# Mutating a nanobody against a prephenate dehydrogenase dimerization domain

The target is a prephenate dehydrogenase dimerization domain-containing protein from Negativicutes: MDLIRNMALALGCRHVPSITPEEHDRHIAYTSDLTHVLAAALINSPSLKEDTKYFTGGSFRDETRVADINSSLWTDLFLANRENLLLEIDRFTESLSAIKTALDRADKNTLHELLEKAGKRKRNLTAADKI

The starting binder is a 121-residue nanobody (VHH): QVQLVESGGGLVQAGGSLRLSCAASGFTLSMSHVHWYRQAPGKEREWVAAILSSPSNTHYADSVKGRFTISRDNAKNTVYLQMNSLKPEDTAVYYCNVIRFRPSGGPDQYWGQGTQVTVSS

The two are predicted to dock like this:
């Protein structure tokens, strides 16, 4: 699997990912399946009211973009990648719980560290796109 | 032009076997997810089986588990549904649905035109 990727890197090629089919299924669970789960969960919040539309901005629109979901299709897609998706939901829940715990304890230092970590990881992800 | 063609359907006696094929042209099936659906006359389309990018990552509806096997041959750009121990209730038009993941946008869906399977008692 990695021979073609290693040759491309040795020749100075960038952005030539070599992944196994199993790695691809895990990536899809994180980048596609989980994001649809999160958008659906956010829209299904009991905080959503009829007047919510007057208080939304770009961030709410971005996070809920995929929530107008074809329910029959995505039910089948979620169940087909179920094992990987459950793992990604667990990982997200742990990350979310860390933020919630810091807030519950008014732990300014931990909350700052978690937000700084997210910003650094996002900047690193964006820098890779520039090459 | 992107195209999916199902084949391998036909008339078979109960207890018999058929192998359906879903062949893609105009794009590569590798790293795609493929689902089989079926639709009997007067009924809603029913999910049957799925194979993800990993050939070992396969899933089946309870009604076909143990009798049907989904597989992929990426070199032939084709997904198969091996149907054994066929029953009259398996009679339907069978469709493949390919989910293609893209770096931007997507996922995209592609559907074939279907292949008829008829199981006589």

The site is mostly helical. The binder's CDR1 and CDR2 meet the target's Pro21 to Ile28, while CDR3, framework residues and further CDR1 and CDR2 side chains cover Leu73 to Asn81. Numbering is sequential along each chain, not an antibody scheme.

All structures and binding outcomes here are computer predictions, not measurements. Mutations are in the binder, and each mutant is compared with the baseline, the best design so far.

## S53R + F101H

S53R + F101H renders the binder far less potent in the prediction. In the baseline, CDR2 Ser53 hydrogen-bonds to the target's His24 and Asp25, and CDR3 Phe101 lies against His24 and Ile28. The mutant has no reliable placement. Arginine may overfill the serine's space, though histidine could share the blame.

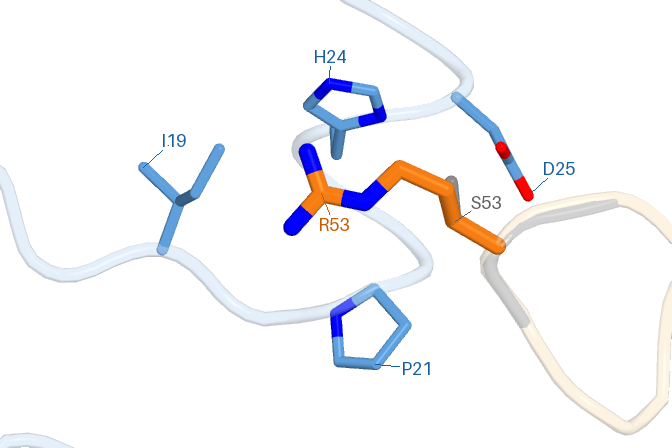
S53R overlaid on the baseline pose near Pro21, His24 and Asp25, with the old side chain gray, the new one orange and target residues blue. Dashes in these pictures mark polar contacts in a single prediction; the description keeps to bonds found in a majority of the models.

## S56L

Computed against the baseline, S56L is flat for binding. CDR2 Ser56 only grazes the target's Glu22, and leucine finds no lasting partner, suggesting a peripheral position. Elsewhere, binder His35 gains contact with Asp76, and Ser53 loses its packing against His24.

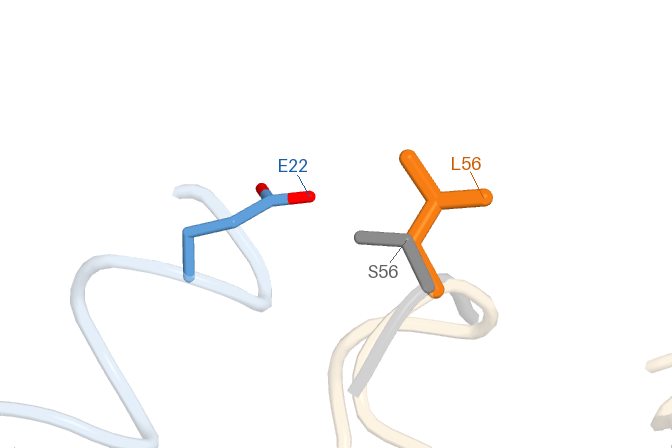
S56L beside target Glu22.

## L52E + S54K

CDR2 receives L52E + S54K, and the predicted outcome for binding is a steep decline. Leu52 normally rests on the target's Asp25, Ala80 and Asn81, while Ser54 hydrogen-bonds to Glu22 and Asp25. The mutant's pose is uncertain. Glutamate may repel Asp25, and lysine, despite its complementary charge, may be too long.

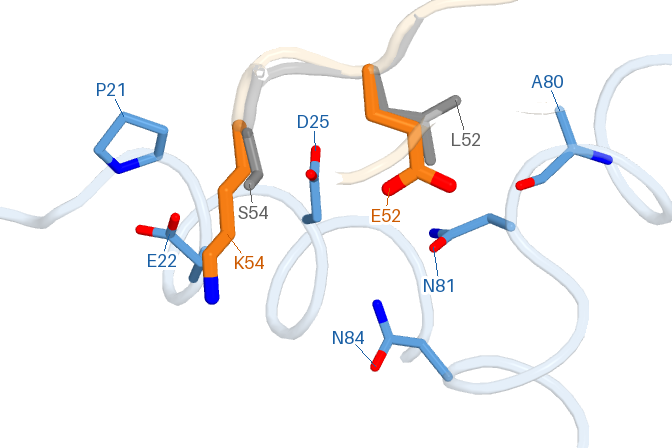
L52E + S54K overlaid on the baseline pose near target Glu22, Asp25, Ala80 and Asn81.

## S56T + N97Q

Taken together, S56T + N97Q appears binding-neutral in the model. Thr56, like leucine before it, makes no persistent target contact. At CDR3 position 97, glutamine brushes the target's Leu73 just as asparagine does.

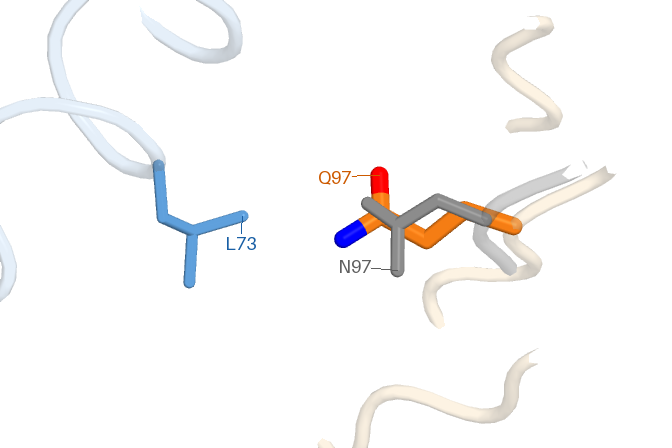
N97Q beside target Leu73.

## H35R

H35R, in CDR1, is predicted to weaken binding sharply. His35 sits against the target's Leu77, and the arginine mutant does not dock convincingly. A long, charged side chain probably fits poorly against this hydrophobic residue, even with acidic Asp76 nearby.

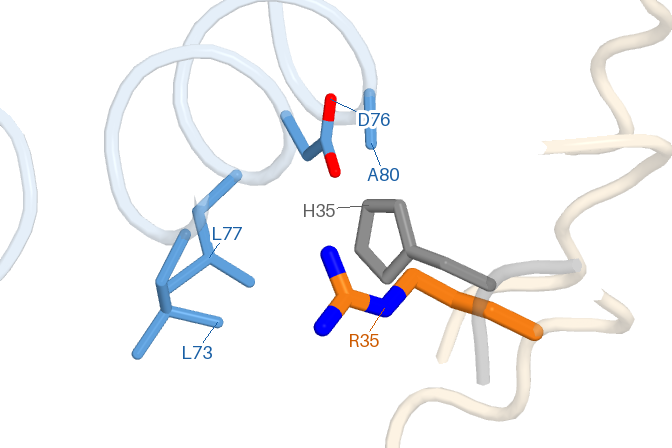
H35R among target Leu73, Asp76, Leu77 and Ala80.

## P107F

P107F leaves the binder about as potent as before in the prediction. Proline and phenylalanine at this CDR3 position both lean on the target's Trp74, so the larger ring adds no new partner.

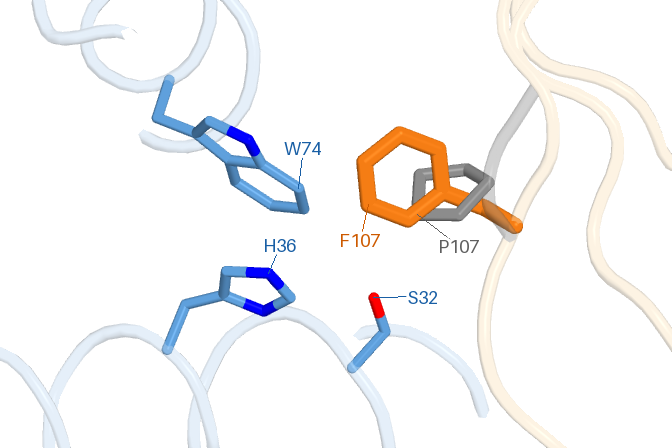
P107F near target Ser32, His36 and Trp74.

## L52F + S53R + I99V

Computed against the baseline, L52F + S53R + I99V is strongly negative for binding. No dependable pose emerges. The mutations enlarge the residue on the target's Ala80 and Asn81, remove the serine hydroxyl beside His24 and Asp25, and shorten CDR3 Ile99 over Leu77. S53R now features in both this loss and an earlier one, making it a suspect, but it is never tested alone.

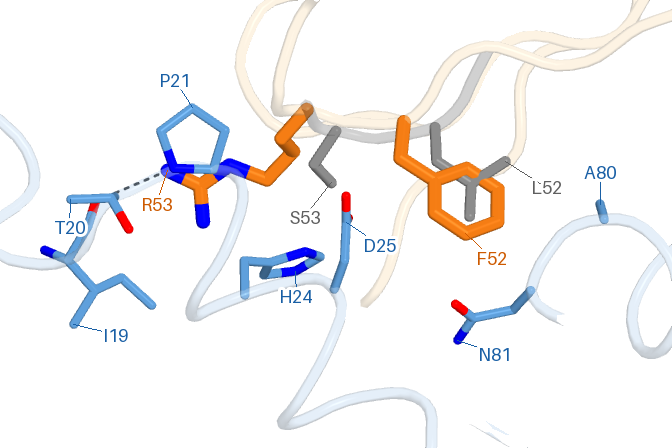
L52F and S53R near target His24, Asp25, Ala80 and Asn81.

## S53P + S54G + I99G

The binder receives S53P + S54G + I99G, and predicted binding declines steeply, with no trustworthy pose. Both CDR2 hydroxyls facing the target's Glu22, His24 and Asp25 disappear, as does the side chain covering Leu77. Proline and glycine may also reshape the loops.

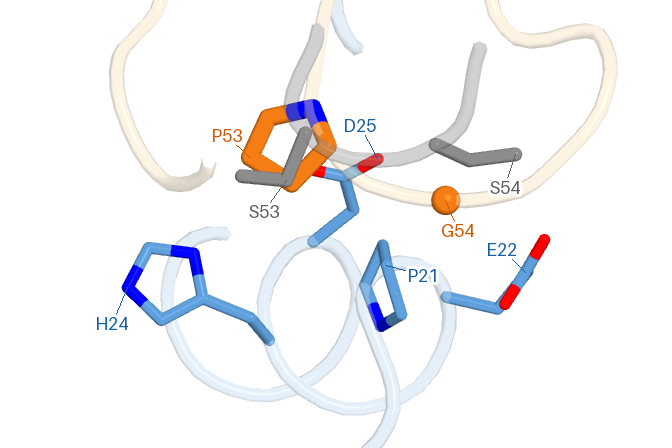
S53P and S54G overlaid on the baseline pose near target Pro21, Glu22, His24 and Asp25.

## H33R + N57W

As a pair, H33R + N57W appears to disfavor binding heavily in the model. CDR1 His33 and CDR2 Asn57 both hydrogen-bond to the target's Asp25, and His33 also touches Ile28. The mutant's placement is unresolved. Arginine could in principle pair with aspartate, but these larger side chains may crowd it.

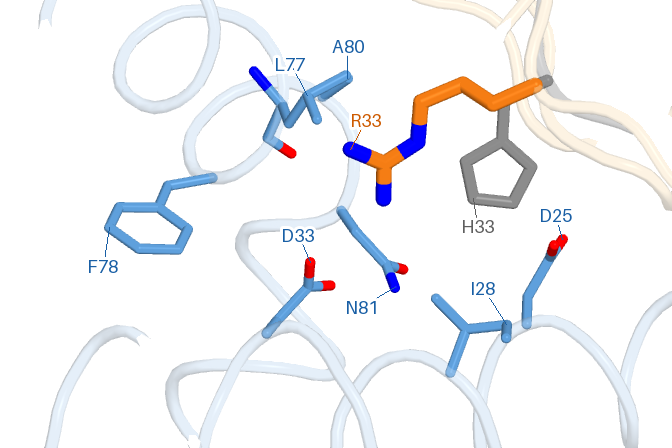
H33R overlaid on the baseline pose near target Asp25, Ile28 and Leu77.

## F101Y

F101Y, in CDR3, is predicted to strengthen binding. The ring keeps its contact with the target's Ile28 and trades His24 for Ser32. Tyrosine plausibly preserves hydrophobic packing while presenting a polar tip to polar surroundings, although no new hydrogen bond is seen. This mutant becomes the baseline.

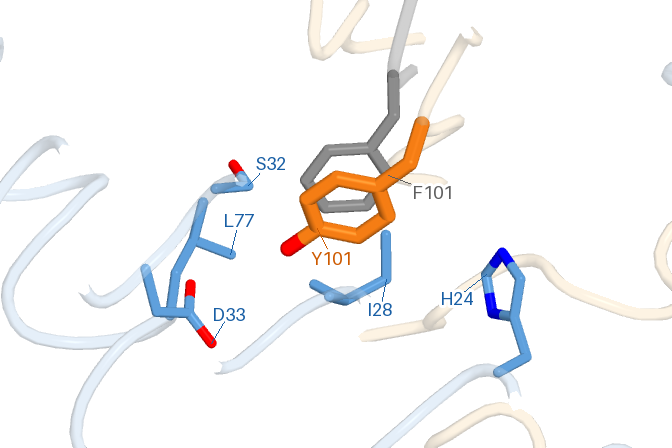
F101Y near target His24, Ile28 and Ser32.

## S30F + P107V

S30F + P107V renders the binder more potent in the prediction. CDR1 Ser30 has no stable partner, whereas phenylalanine just reaches the target's Ile4. Val107 keeps the Trp74 contact. Binder Met31 also picks up Ile19, and Tyr101 picks up Trp74. Broader hydrophobic packing may explain the gain, but neither mutation is isolated. Both carry forward.

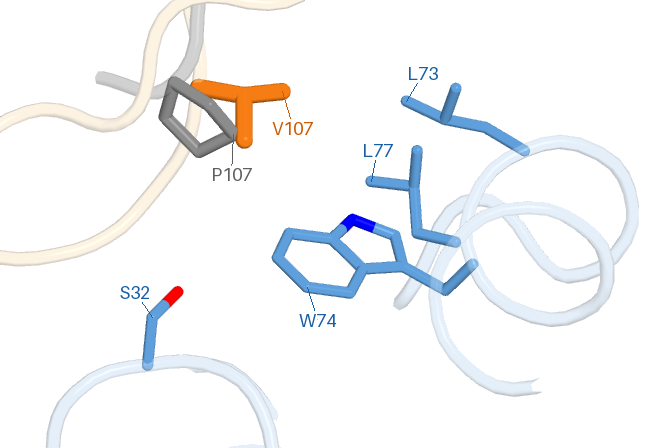
P107V near target Leu73, Trp74 and Leu77.

## F30I + H33R

Computed against the new baseline, F30I + H33R is strongly negative for binding, and the complex cannot be placed with confidence. Phe30 has only a light hold on the target's Ile4, so losing the histidine beside Asp25 seems the likelier cause, consistent with the earlier H33R mutant.

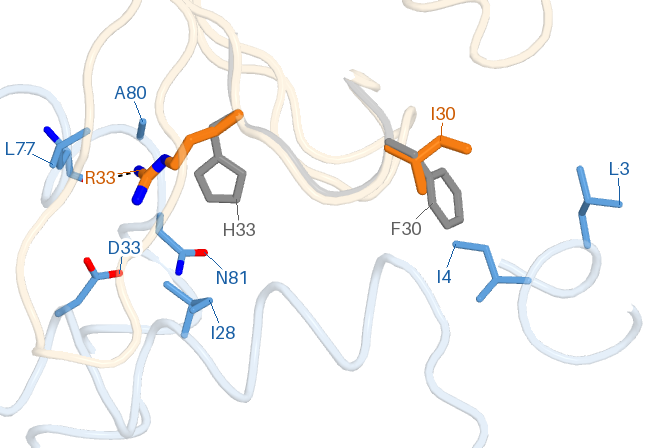
F30I and H33R near target Ile4, Ile28 and Leu77.

## F30M + I99V + Y101S

The binder receives F30M + I99V + Y101S, and the predicted outcome is a large decline. Met30 loses the target's Ile4, while Val99 still covers Leu77. Ser101 only skims Ile28 and Ser32 and gives up Trp74. Binder Asn57 regains a hydrogen bond to Asp25, to no avail. Loss of the aromatic ring at 101 is the likeliest explanation.

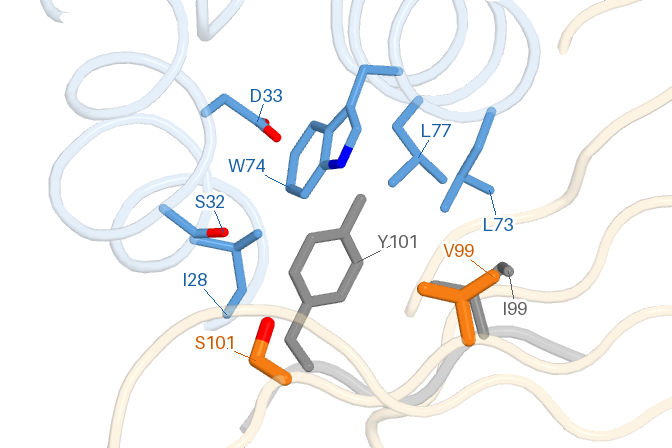
I99V and Y101S near target Ile28, Ser32, Trp74 and Leu77.

## S54T

On its own, S54T appears binding-neutral in the model. Threonine keeps the backbone hydrogen bond to the target's Asp25 and still touches Glu22. It loses the Pro21 contact and shifts its other hydrogen bond from Glu22 to Asp25, apparently an even trade. The baseline keeps serine.

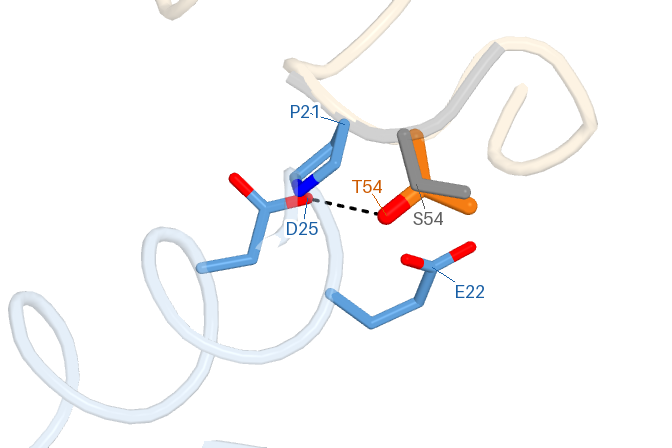
S54T near target Pro21, Glu22 and Asp25.

## M31L + S54T + G106D

M31L + S54T + G106D, spanning all three CDRs, is predicted to strengthen binding. Leu31 keeps the target's Pro21 and His24 and exchanges Ile19 for Ile4, while binder Phe30 gains Pro21. Gly106 merely grazes His36, but aspartate forms a salt bridge with the target's Arg65. Thr54 behaves as it does alone, so the gain probably comes from M31L, G106D or both. All three are kept.

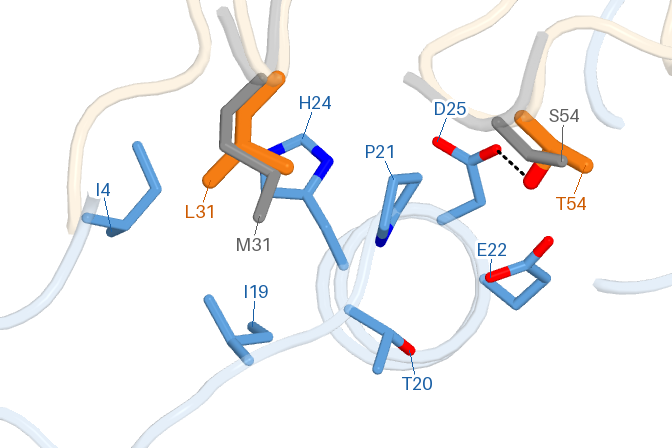
M31L and S54T near target Ile4, Pro21, Glu22, His24 and Asp25.

## The resulting design

The best design carries S30F + M31L + S54T + F101Y + G106D + P107V. It has a confidently modelled interface and is predicted to bind far better than the start.

Its sequence is: QVQLVESGGGLVQAGGSLRLSCAASGFTLFLSHVHWYRQAPGKEREWVAAILSTPSNTHYADSVKGRFTISRDNAKNTVYLQMNSLKPEDTAVYYCNVIRYRPSGDVDQYWGQGTQVTVSS

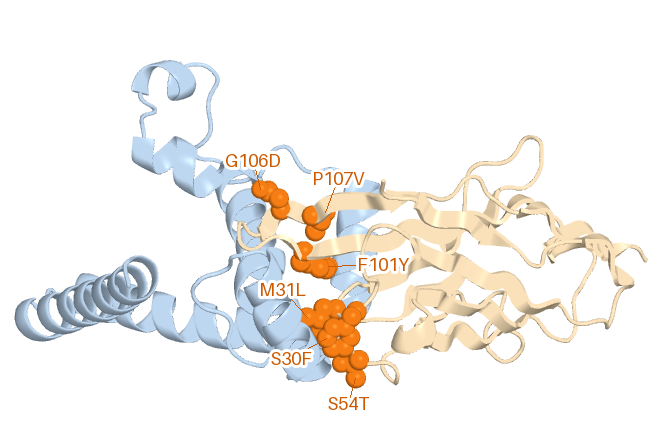
The final complex, with the target pale blue, the binder pale orange and mutated side chains as orange spheres.

## What this target wants

The predictions favor compact hydrogen-bonding residues around the target's Asp25: binder His33, Ser53 and serine or threonine at 54, with Leu52 alongside. Binder His35 and Ile99 cover Leu77, and framework Tyr37 and Trp47 meet Asp76.

Around this core, they favor tyrosine at 101 against Ile28 and Ser32. The improved combinations also place hydrophobic residues at 30 and 31 against Ile4 and Pro21, valine at 107 on Trp74, and an acid at 106 facing Arg65. Positions 56 and 97 seem to matter little.

The predictions disfavor arginine at 35 and, on evidence from combined mutations, arginine at 33 or 53, charges at 52 and 54, and stripping the side chains at 53, 54, 99 or 101. Near this target's acidic residues, fit appears to matter more than opposite charge.